Designing a minibinder against a Eubacteriales helix-turn-helix transcriptional regulator

The target is a helix-turn-helix transcriptional regulator from Eubacteriales, possibly just one domain of it: MYSHFIGQRITQLRLEKDISEYQLSLELGLSKSYIQGITSGKSQPSVKQLLNICDYFGITPAQFFDTDPAATLLFHETVNTLKGLNDSDIKLILNFAQRIQELTSEKLPSPPSVPASNCPIIPQK

The starting minibinder is: SLSKEEMEEIIEEIASKINAFENEDSARAVLILAAAMKNARKGDKEKAVKEAKEFIKRIIKDPKIIEAAQEFLEEYKKQ

The two are predicted to dock like this:
């Protein structure tokens, strides 16, 4: 299980950069079959090698070992970014996200755009 | 001003929309713009807008999303 996860995660990251296992091995400065050995489950990277792989892909080790890394990273990054915005900025971003939804014609289970009808506390006061 | 609970509801709504987008450019654009506004609040708004416009052009491929993001940033700069 652990070796399968490492291989699958590396494959996911590699495919996002559109490079072969061979190319990734060479860009890490390792033997040409290095990545294939990891993805096939025949070997595992050392801690140092894993850190170099994370550096190459621009992620932290915590992000590498996230069990649902794409969805969790995106959600976490979104929440952290939004928490720093004031009331007016957060409403602007909500409106933009709704416009993007309309431009792409995506069917999403979305509520009304801004808390509208029964949010009298909203806003002002 | 929004209550803490209202702010959390809006944040969760935005995050839910982003997670549901099938087009990765949609999610990336929302994140880039949110980060740009956060950076603008920390200091040089004009610099933050300029950097975000460049980042949008480099990262986003869908021309409709590029146009929408550029319009957003230009209007935000005027505020």
């Amino acid at each position: 299980m652990y070796s399968h996860f490492i291989g699958q995660r590396i494959t996911q990251l590699r495919l996002e950069k559109d490079i072969s296992e061979y190319q990734l091995s060479l860009e890490l400065g390792l033997s040409k079959s290095y990545i294939q050995g990891i993805t096939s489950g025949k070997s595992q990277p050392s801690v140092k090698q894993l850190l170099n792989i994370c550096d190459y892909f621009g992620i932290t080790p915590a992000q590498f070992f996230d069990t649902d890394p794409a969805a969790t990273l995106l959600f976490h990054e979104t929440v952290n970014t939004l928490k720093g915005l004031n009331d007016s900025d957060i409403k602007l971003i909500l409106n933009f996200a709704q416009r993007i939804q309309e431009l792409t014609s995506e069917k999403l289970p979305s509520p009304p755009s801004v808390p509208a009808s029964n949010c009298p506390i909203i806003p002002q006061k | 001003s929004l209550s803490k609970e209202e702010m959390e509801e809006i944040i969760e709504e935005i995050a839910s929309k982003i997670n549901a987008f099938e087009n990765e450019d949609s999610a990336r654009a929302v994140l880039i713009l949110a980060a740009a506004m956060k950076n603008a609040r920390k200091g040089d708004k004009e610099k933050a807008v300029k950097e975000a416009k460049e980042f949008i052009k480099r990262i986003i491929k869908d021309p409709k999303i590029i146009e929408a993001a550029q319009e957003f940033l230009e209007e935000y700069k005027k505020q």

All structures and effects on binding described here are computed predictions, not measurements.

The Met7Arg + Lys17Tyr mutant's affinity is estimated to be higher than that of the starting design. In the binder's first helix, Met7 rests against the target's Asp87 and Ile90, whereas Arg7 forms a salt bridge with Asp87 and hydrogen bonds to the backbone of Lys83 and Leu85. Tyr17 gives up the lysine's hydrogen bond to target Gln101 but lies across Leu94, Ala97, Gln98 and Gln101. Either the charge pairing or the broader ring could explain the gain. This mutant becomes the incumbent, the design on which further mutations are made.

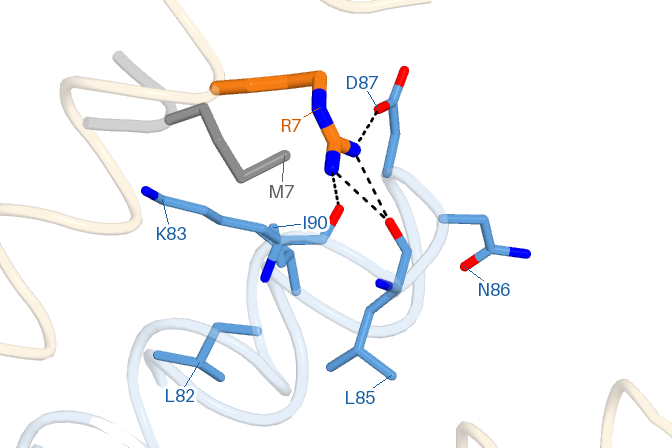
Met7Arg beside target Lys83, Leu85, Asp87 and Ile90, with the old side chain gray, the new one orange and target residues blue. The close-ups each come from a single predicted structure, whose polar contacts are dashed; only those that persist from model to model count as bonds in the text.

It would seem from the prediction that Asn19Gln + Ala69Asn leaves affinity about where it was. The longer Gln19 settles against the target's Phe75, which Asn19 only grazes. In the fourth helix, Asn69 meets target Phe96 just as alanine does. The added contact brings no evident benefit, and the incumbent stays.

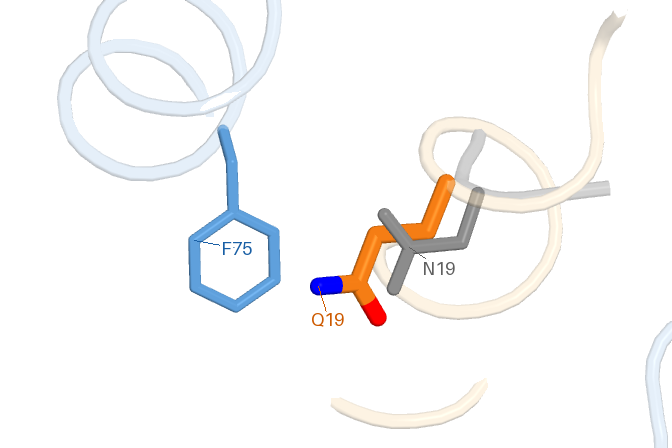
Asn19Gln with target Phe75.

When it comes to Ser1Asp + Ala15Tyr, predicted binding gets worse. Asp1 puts a negative charge near the target's Asp87, where serine is neutral. Tyr15 keeps alanine's contact with target Phe75 and adds Val79, but the binder's Ile18 loses Thr78. Charge repulsion, crowding by the large ring, or both may be responsible.

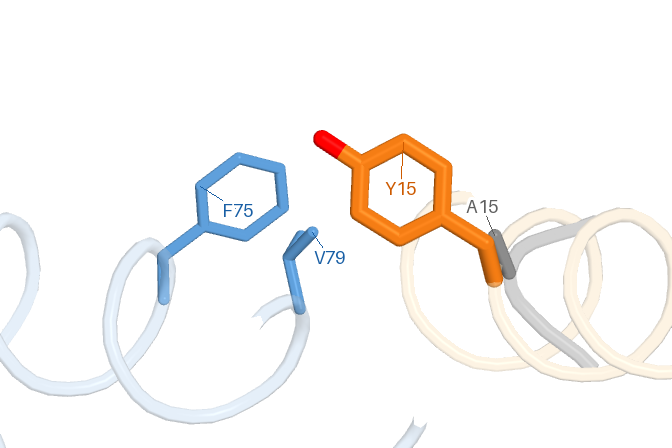
Ala15Tyr with target Phe75 and Val79.

Judged against the incumbent, the Leu2Asn + Glu13Gly mutant's modelled hold is neither firmer nor looser. Asn2 loses leucine's contacts with the target's Asp87 and Lys91, Gly13 loses glutamate's contact with Leu94, and the binder repositions. New contacts, such as binder Glu12 with target Phe75, may compensate, so neither original side chain looks indispensable. The incumbent is retained.

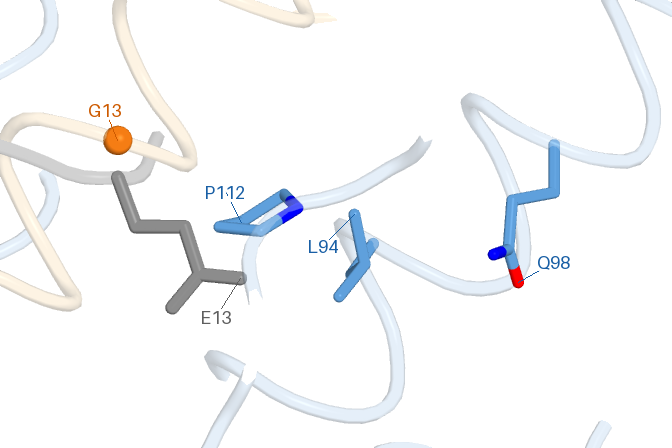
Glu13Gly with target Leu94, Gln98 and Pro112.

Introduced into the binder, Leu2Phe + Met7Arg's replacement by isoleucine (Arg7Ile) + Tyr17Lys compromises predicted affinity. Phe2 still touches the target's Asp87 and Lys91 but lacks the backbone hydrogen bond to Asp87. Nonpolar Ile7 cannot make arginine's salt bridge or hydrogen bonds. Lys17 covers much the same surface as tyrosine and regains its bond to target Gln101, so the polar losses around Asp87 are a plausible cause.

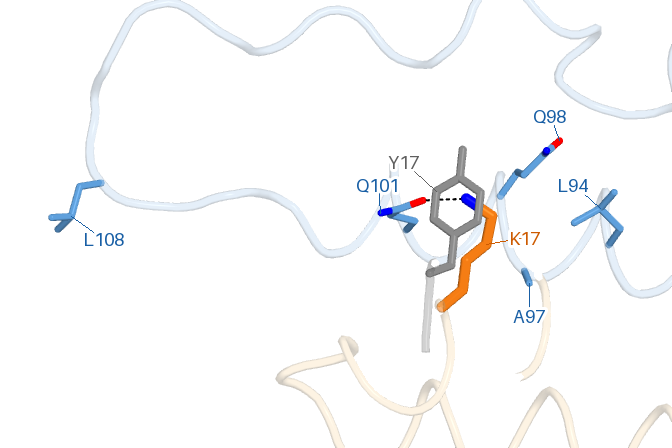
Tyr17Lys with target Leu94, Ala97, Gln98 and Gln101.

The sequence containing Leu33Lys + Arg41Lys + Tyr76Val is predicted to bind more loosely. In the second helix, Lys33 brings a charge against the target's Phe96, a more natural partner for leucine, and Lys41 fails to keep arginine's salt bridge with Asp89. The short Val76 loses tyrosine's contacts with target Asp89 and Leu92. The binder shifts, and any of these changes could contribute.

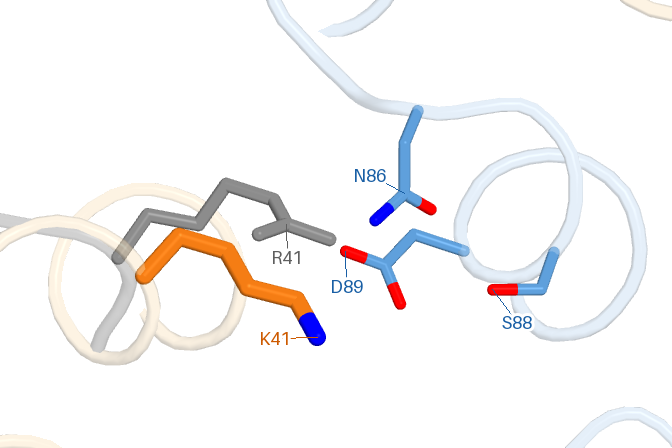
Arg41Lys with target Asn86, Ser88 and Asp89.

The Glu13Tyr + Glu75Val mutant's affinity is estimated to be lower than the incumbent's. Tyr13 keeps the contact with the target's Leu94 and reaches Pro111 and Pro112, while binder position 75 makes no lasting contact in either form. As the binder moves, its Tyr17 loses Leu94 and its Phe21 loses Ala97. Contacts with the target's proline-rich tail may be a poor exchange for contacts with its helix.

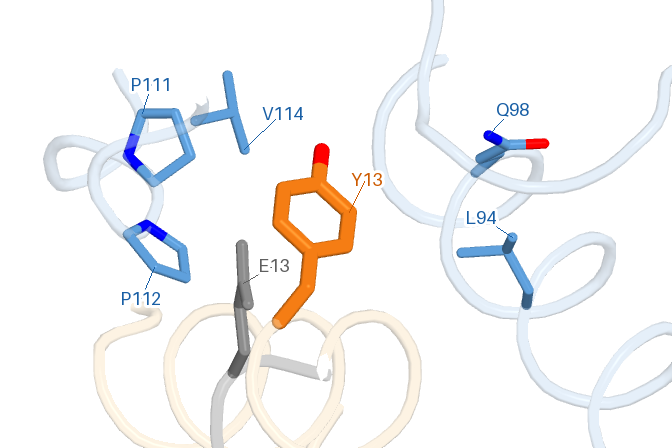
Glu13Tyr with target Leu94, Pro111 and Pro112.

Arg7Lys + Ile14Leu + Tyr17Phe appears to leave computed affinity lower. Lys7 preserves the salt bridge with the target's Asp87 and the bond to Leu85, but not the bond to Lys83. Leu14 loses isoleucine's contact with target Ile93, and Phe17 leaves Leu94 for Leu108 and Pro111 as the binder shifts. Each mutation is chemically conservative, yet together they seem to disturb the fit.

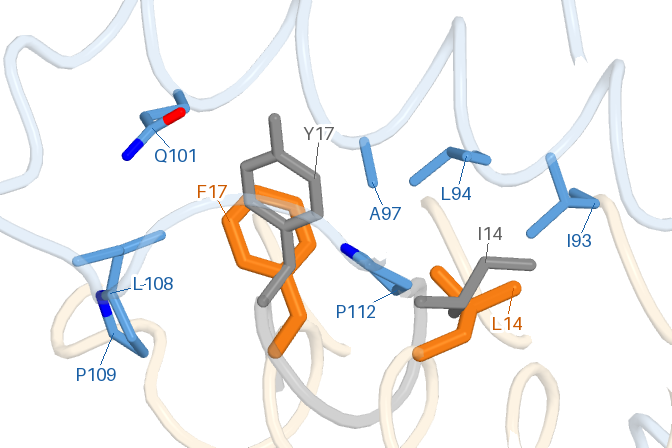
Tyr17Phe and Ile14Leu with target Ile93, Leu94, Ala97, Gln101 and Leu108.

With Leu2Asp + Ala15Asp + Phe72Arg, modelled binding gets worse. Asp2 lets go of the target's Asp87 and Lys91, and Asp15 loses alanine's contact with Phe75. Arg72 keeps target Phe96 and hydrogen bonds to Asn95, but loses Leu92 and approaches the like-charged Arg99. The binder repositions, probably because these largely nonpolar contact sites suit the new charges poorly.

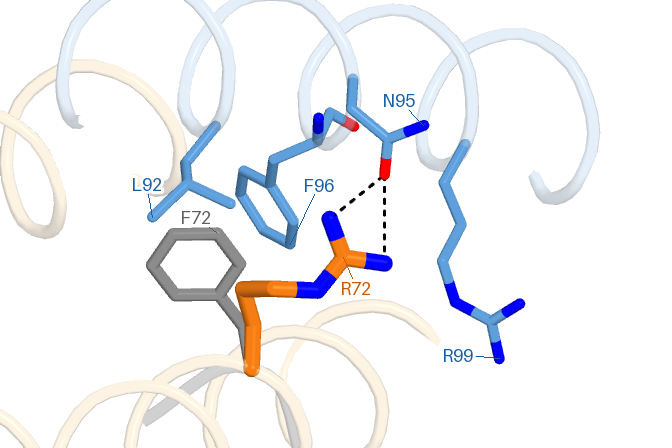
Phe72Arg with target Leu92, Asn95, Phe96 and Arg99.

Set against the incumbent, the Ile10Leu + Phe21His + Leu33Gln mutant's predicted hold is far looser. In the loop after the first helix, Phe21 sits on the target's Ala97, Ile100 and Gln101, and the more polar His21 holds none of them. Leu10 trades target Leu94 for Pro112 and Val114, Gln33 sets a polar group against Phe96, and the binder moves. Weakened hydrophobic packing is the likely explanation, though no one mutation is isolated.

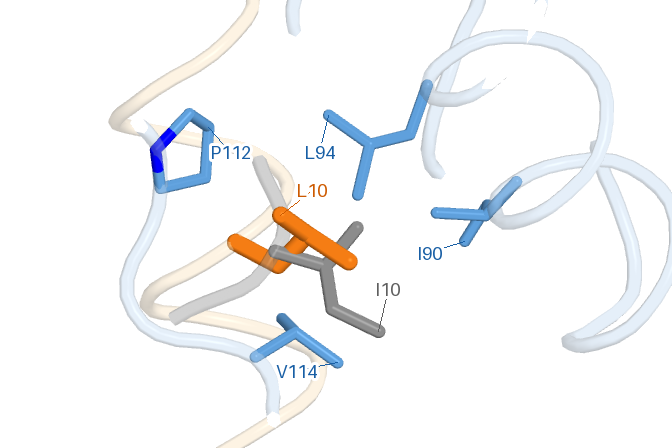
Ile10Leu with target Ile90, Leu94, Pro112 and Val114.

Ala35Lys + Met37Leu gives an improved predicted affinity. Both lie in the second helix. Ala35 only brushes the target's Thr81, while Lys35 reaches Glu77 and forms a salt bridge. Leu37 keeps methionine's contacts with target Asp89 and Ile93 but drops Leu85, and binder Tyr76 loses Asp89. The new charge pair may help, as may the less flexible leucine. This mutant is the new incumbent.

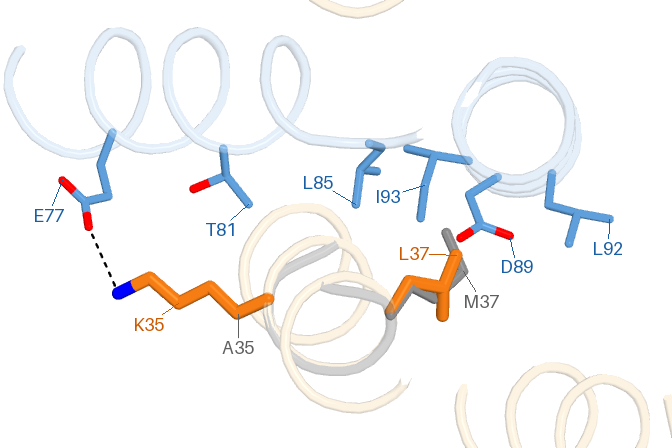
Met37Leu and Ala35Lys with target Glu77, Thr81, Leu85, Asp89 and Ile93.

The sequence containing Ile18Leu + Leu31His + Ile56Tyr is predicted to bind more tightly. Leu18 adds the target's Phe75 to isoleucine's contact with Thr78. His31 stays against target Leu74 and Glu77 and hydrogen bonds to Thr78, which a leucine side chain cannot do. Tyr56, in the third helix, just skims target Phe96, where isoleucine makes no stable contact. A better fit around Thr78 may account for the gain, which comes even though binder Lys35 loses its salt bridge. All three mutations pass into the incumbent.

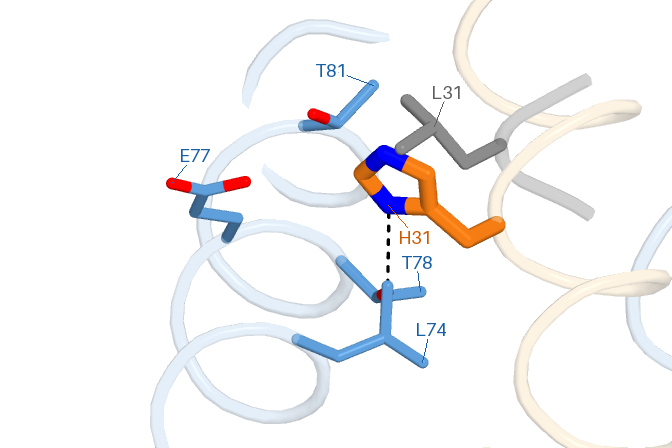
Leu31His with target Leu74, Glu77, Thr78 and Thr81.

The Arg7His + Lys64Asn + Phe72Ile mutant's affinity is estimated to be close to the incumbent's. His7 replaces the salt bridge to the target's Asp87 with a hydrogen bond and keeps the bond to Leu85. Asn64 largely withdraws from target Leu103. Ile72 retains phenylalanine's contacts with Leu92 and Phe96 while losing Asn95 and Arg99. A hydrogen bond donor at 7 and a hydrophobic group at 72 may therefore suffice. The incumbent stands.

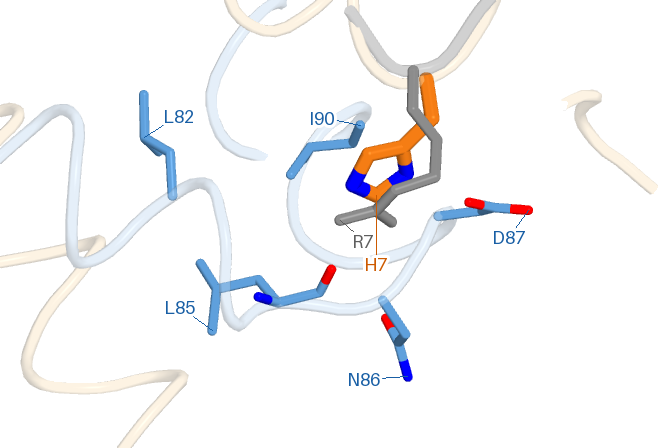
Arg7His with target Leu85, Asn86, Asp87 and Ile90.

It would seem that Glu22Met + Ile60Lys leaves modelled affinity far lower. Neither of these binder loop positions touches the target consistently, before or after, so direct contacts do not explain the result. The binder does shift, and its Arg7 loses some contact with target Asp87 and Ile90. An effect on the binder's own fold is possible.

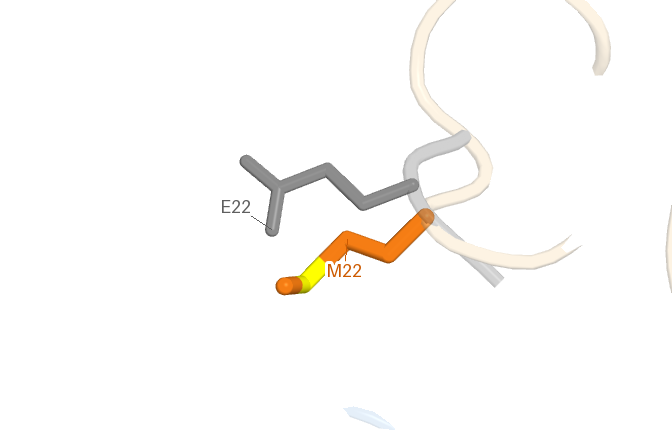
Glu22Met, with no target residue near enough to be drawn.

As for Leu2Trp + Leu33Glu + Lys64Met, predicted binding gets worse. Trp2 keeps leucine's contacts and adds the target's Ile90, and Met64 meets Leu103 as lysine does. Glu33 loses target Ile93 and places a charge against Phe96. Lysine, glutamine and glutamate at 33 all appear in poorer mutants, which suggests a need for a hydrophobic residue, although each comes with other mutations.

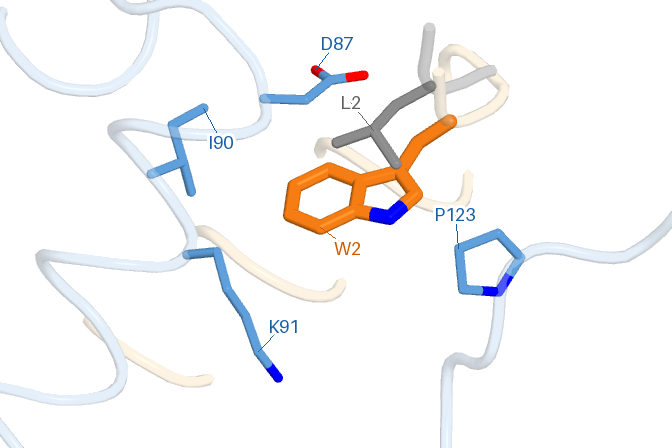
Leu2Trp with target Asp87, Ile90 and Lys91.

Compared with the incumbent, the Ala69Pro + Glu71Arg + Tyr76Met mutant's computed hold is looser. All three sit in the fourth helix. Pro69 loses the target's Phe96 and may distort the helix, Arg71 forfeits glutamate's salt bridge with Arg99, and Met76 loses tyrosine's contact with Leu92. Together they appear to peel part of this helix from the target.

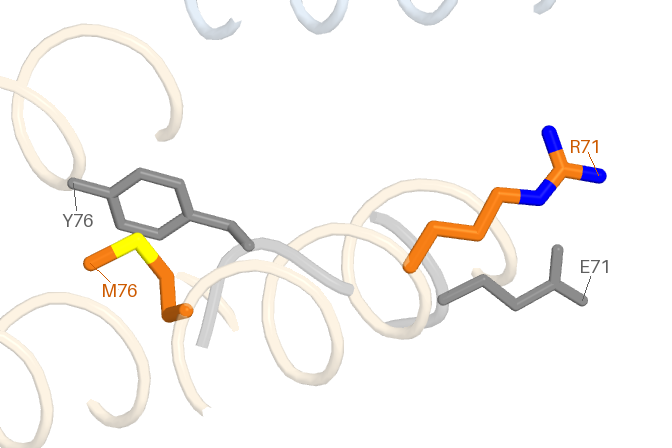
Tyr76Met and Glu71Arg, with no target residue near enough to be drawn.

The best design overall is thus the incumbent carrying Met7Arg + Lys17Tyr + Ile18Leu + Leu31His + Ala35Lys + Met37Leu + Ile56Tyr. It is predicted to bind far better than the starting design, and its interface is modelled with confidence.

Its sequence is: SLSKEEREEIIEEIASYLNAFENEDSARAVHILAKALKNARKGDKEKAVKEAKEFYKRIIKDPKIIEAAQEFLEEYKKQ

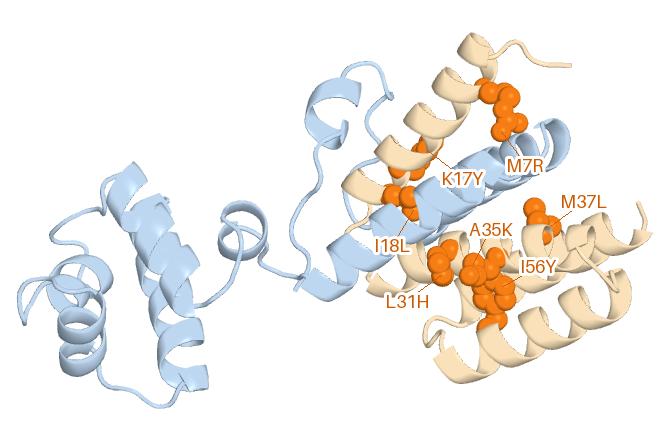
The whole final complex, with the target pale blue, the binder pale orange and side chains that differ from the start as orange spheres.

The predictions favor a binder that covers the nonpolar faces of the target's helices from Leu74 to Leu103, though grouped mutations make each preference an inference. The binder's Ile10, Ile14, Tyr17 and Phe21 supply hydrophobic and aromatic side chains along target Ile90, Ile93, Leu94, Ala97 and Ile100. Binder Leu33, Leu37, Tyr76 and a hydrophobic residue at 72 cover target Leu92, Ile93 and Phe96. Against target Phe75 and Thr78, the favored arrangement is a small Ala15, Leu18 and a hydrogen-bonding His31.

Around this core, the predictions favor complementary polar groups: arginine or histidine at binder position 7 for target Asp87 and the nearby backbone, Arg41 for Asp89, and Glu71 for Arg99. They disfavor polar or charged residues at binder positions 21 and 33, bulk or charge at 15, proline at 69, and like charges near the target's Asp87 or Arg99. Added contacts with the target's proline-rich tail bring no predicted gain, and binder loop residues 22 and 60 are best left alone even though they lie off the interface.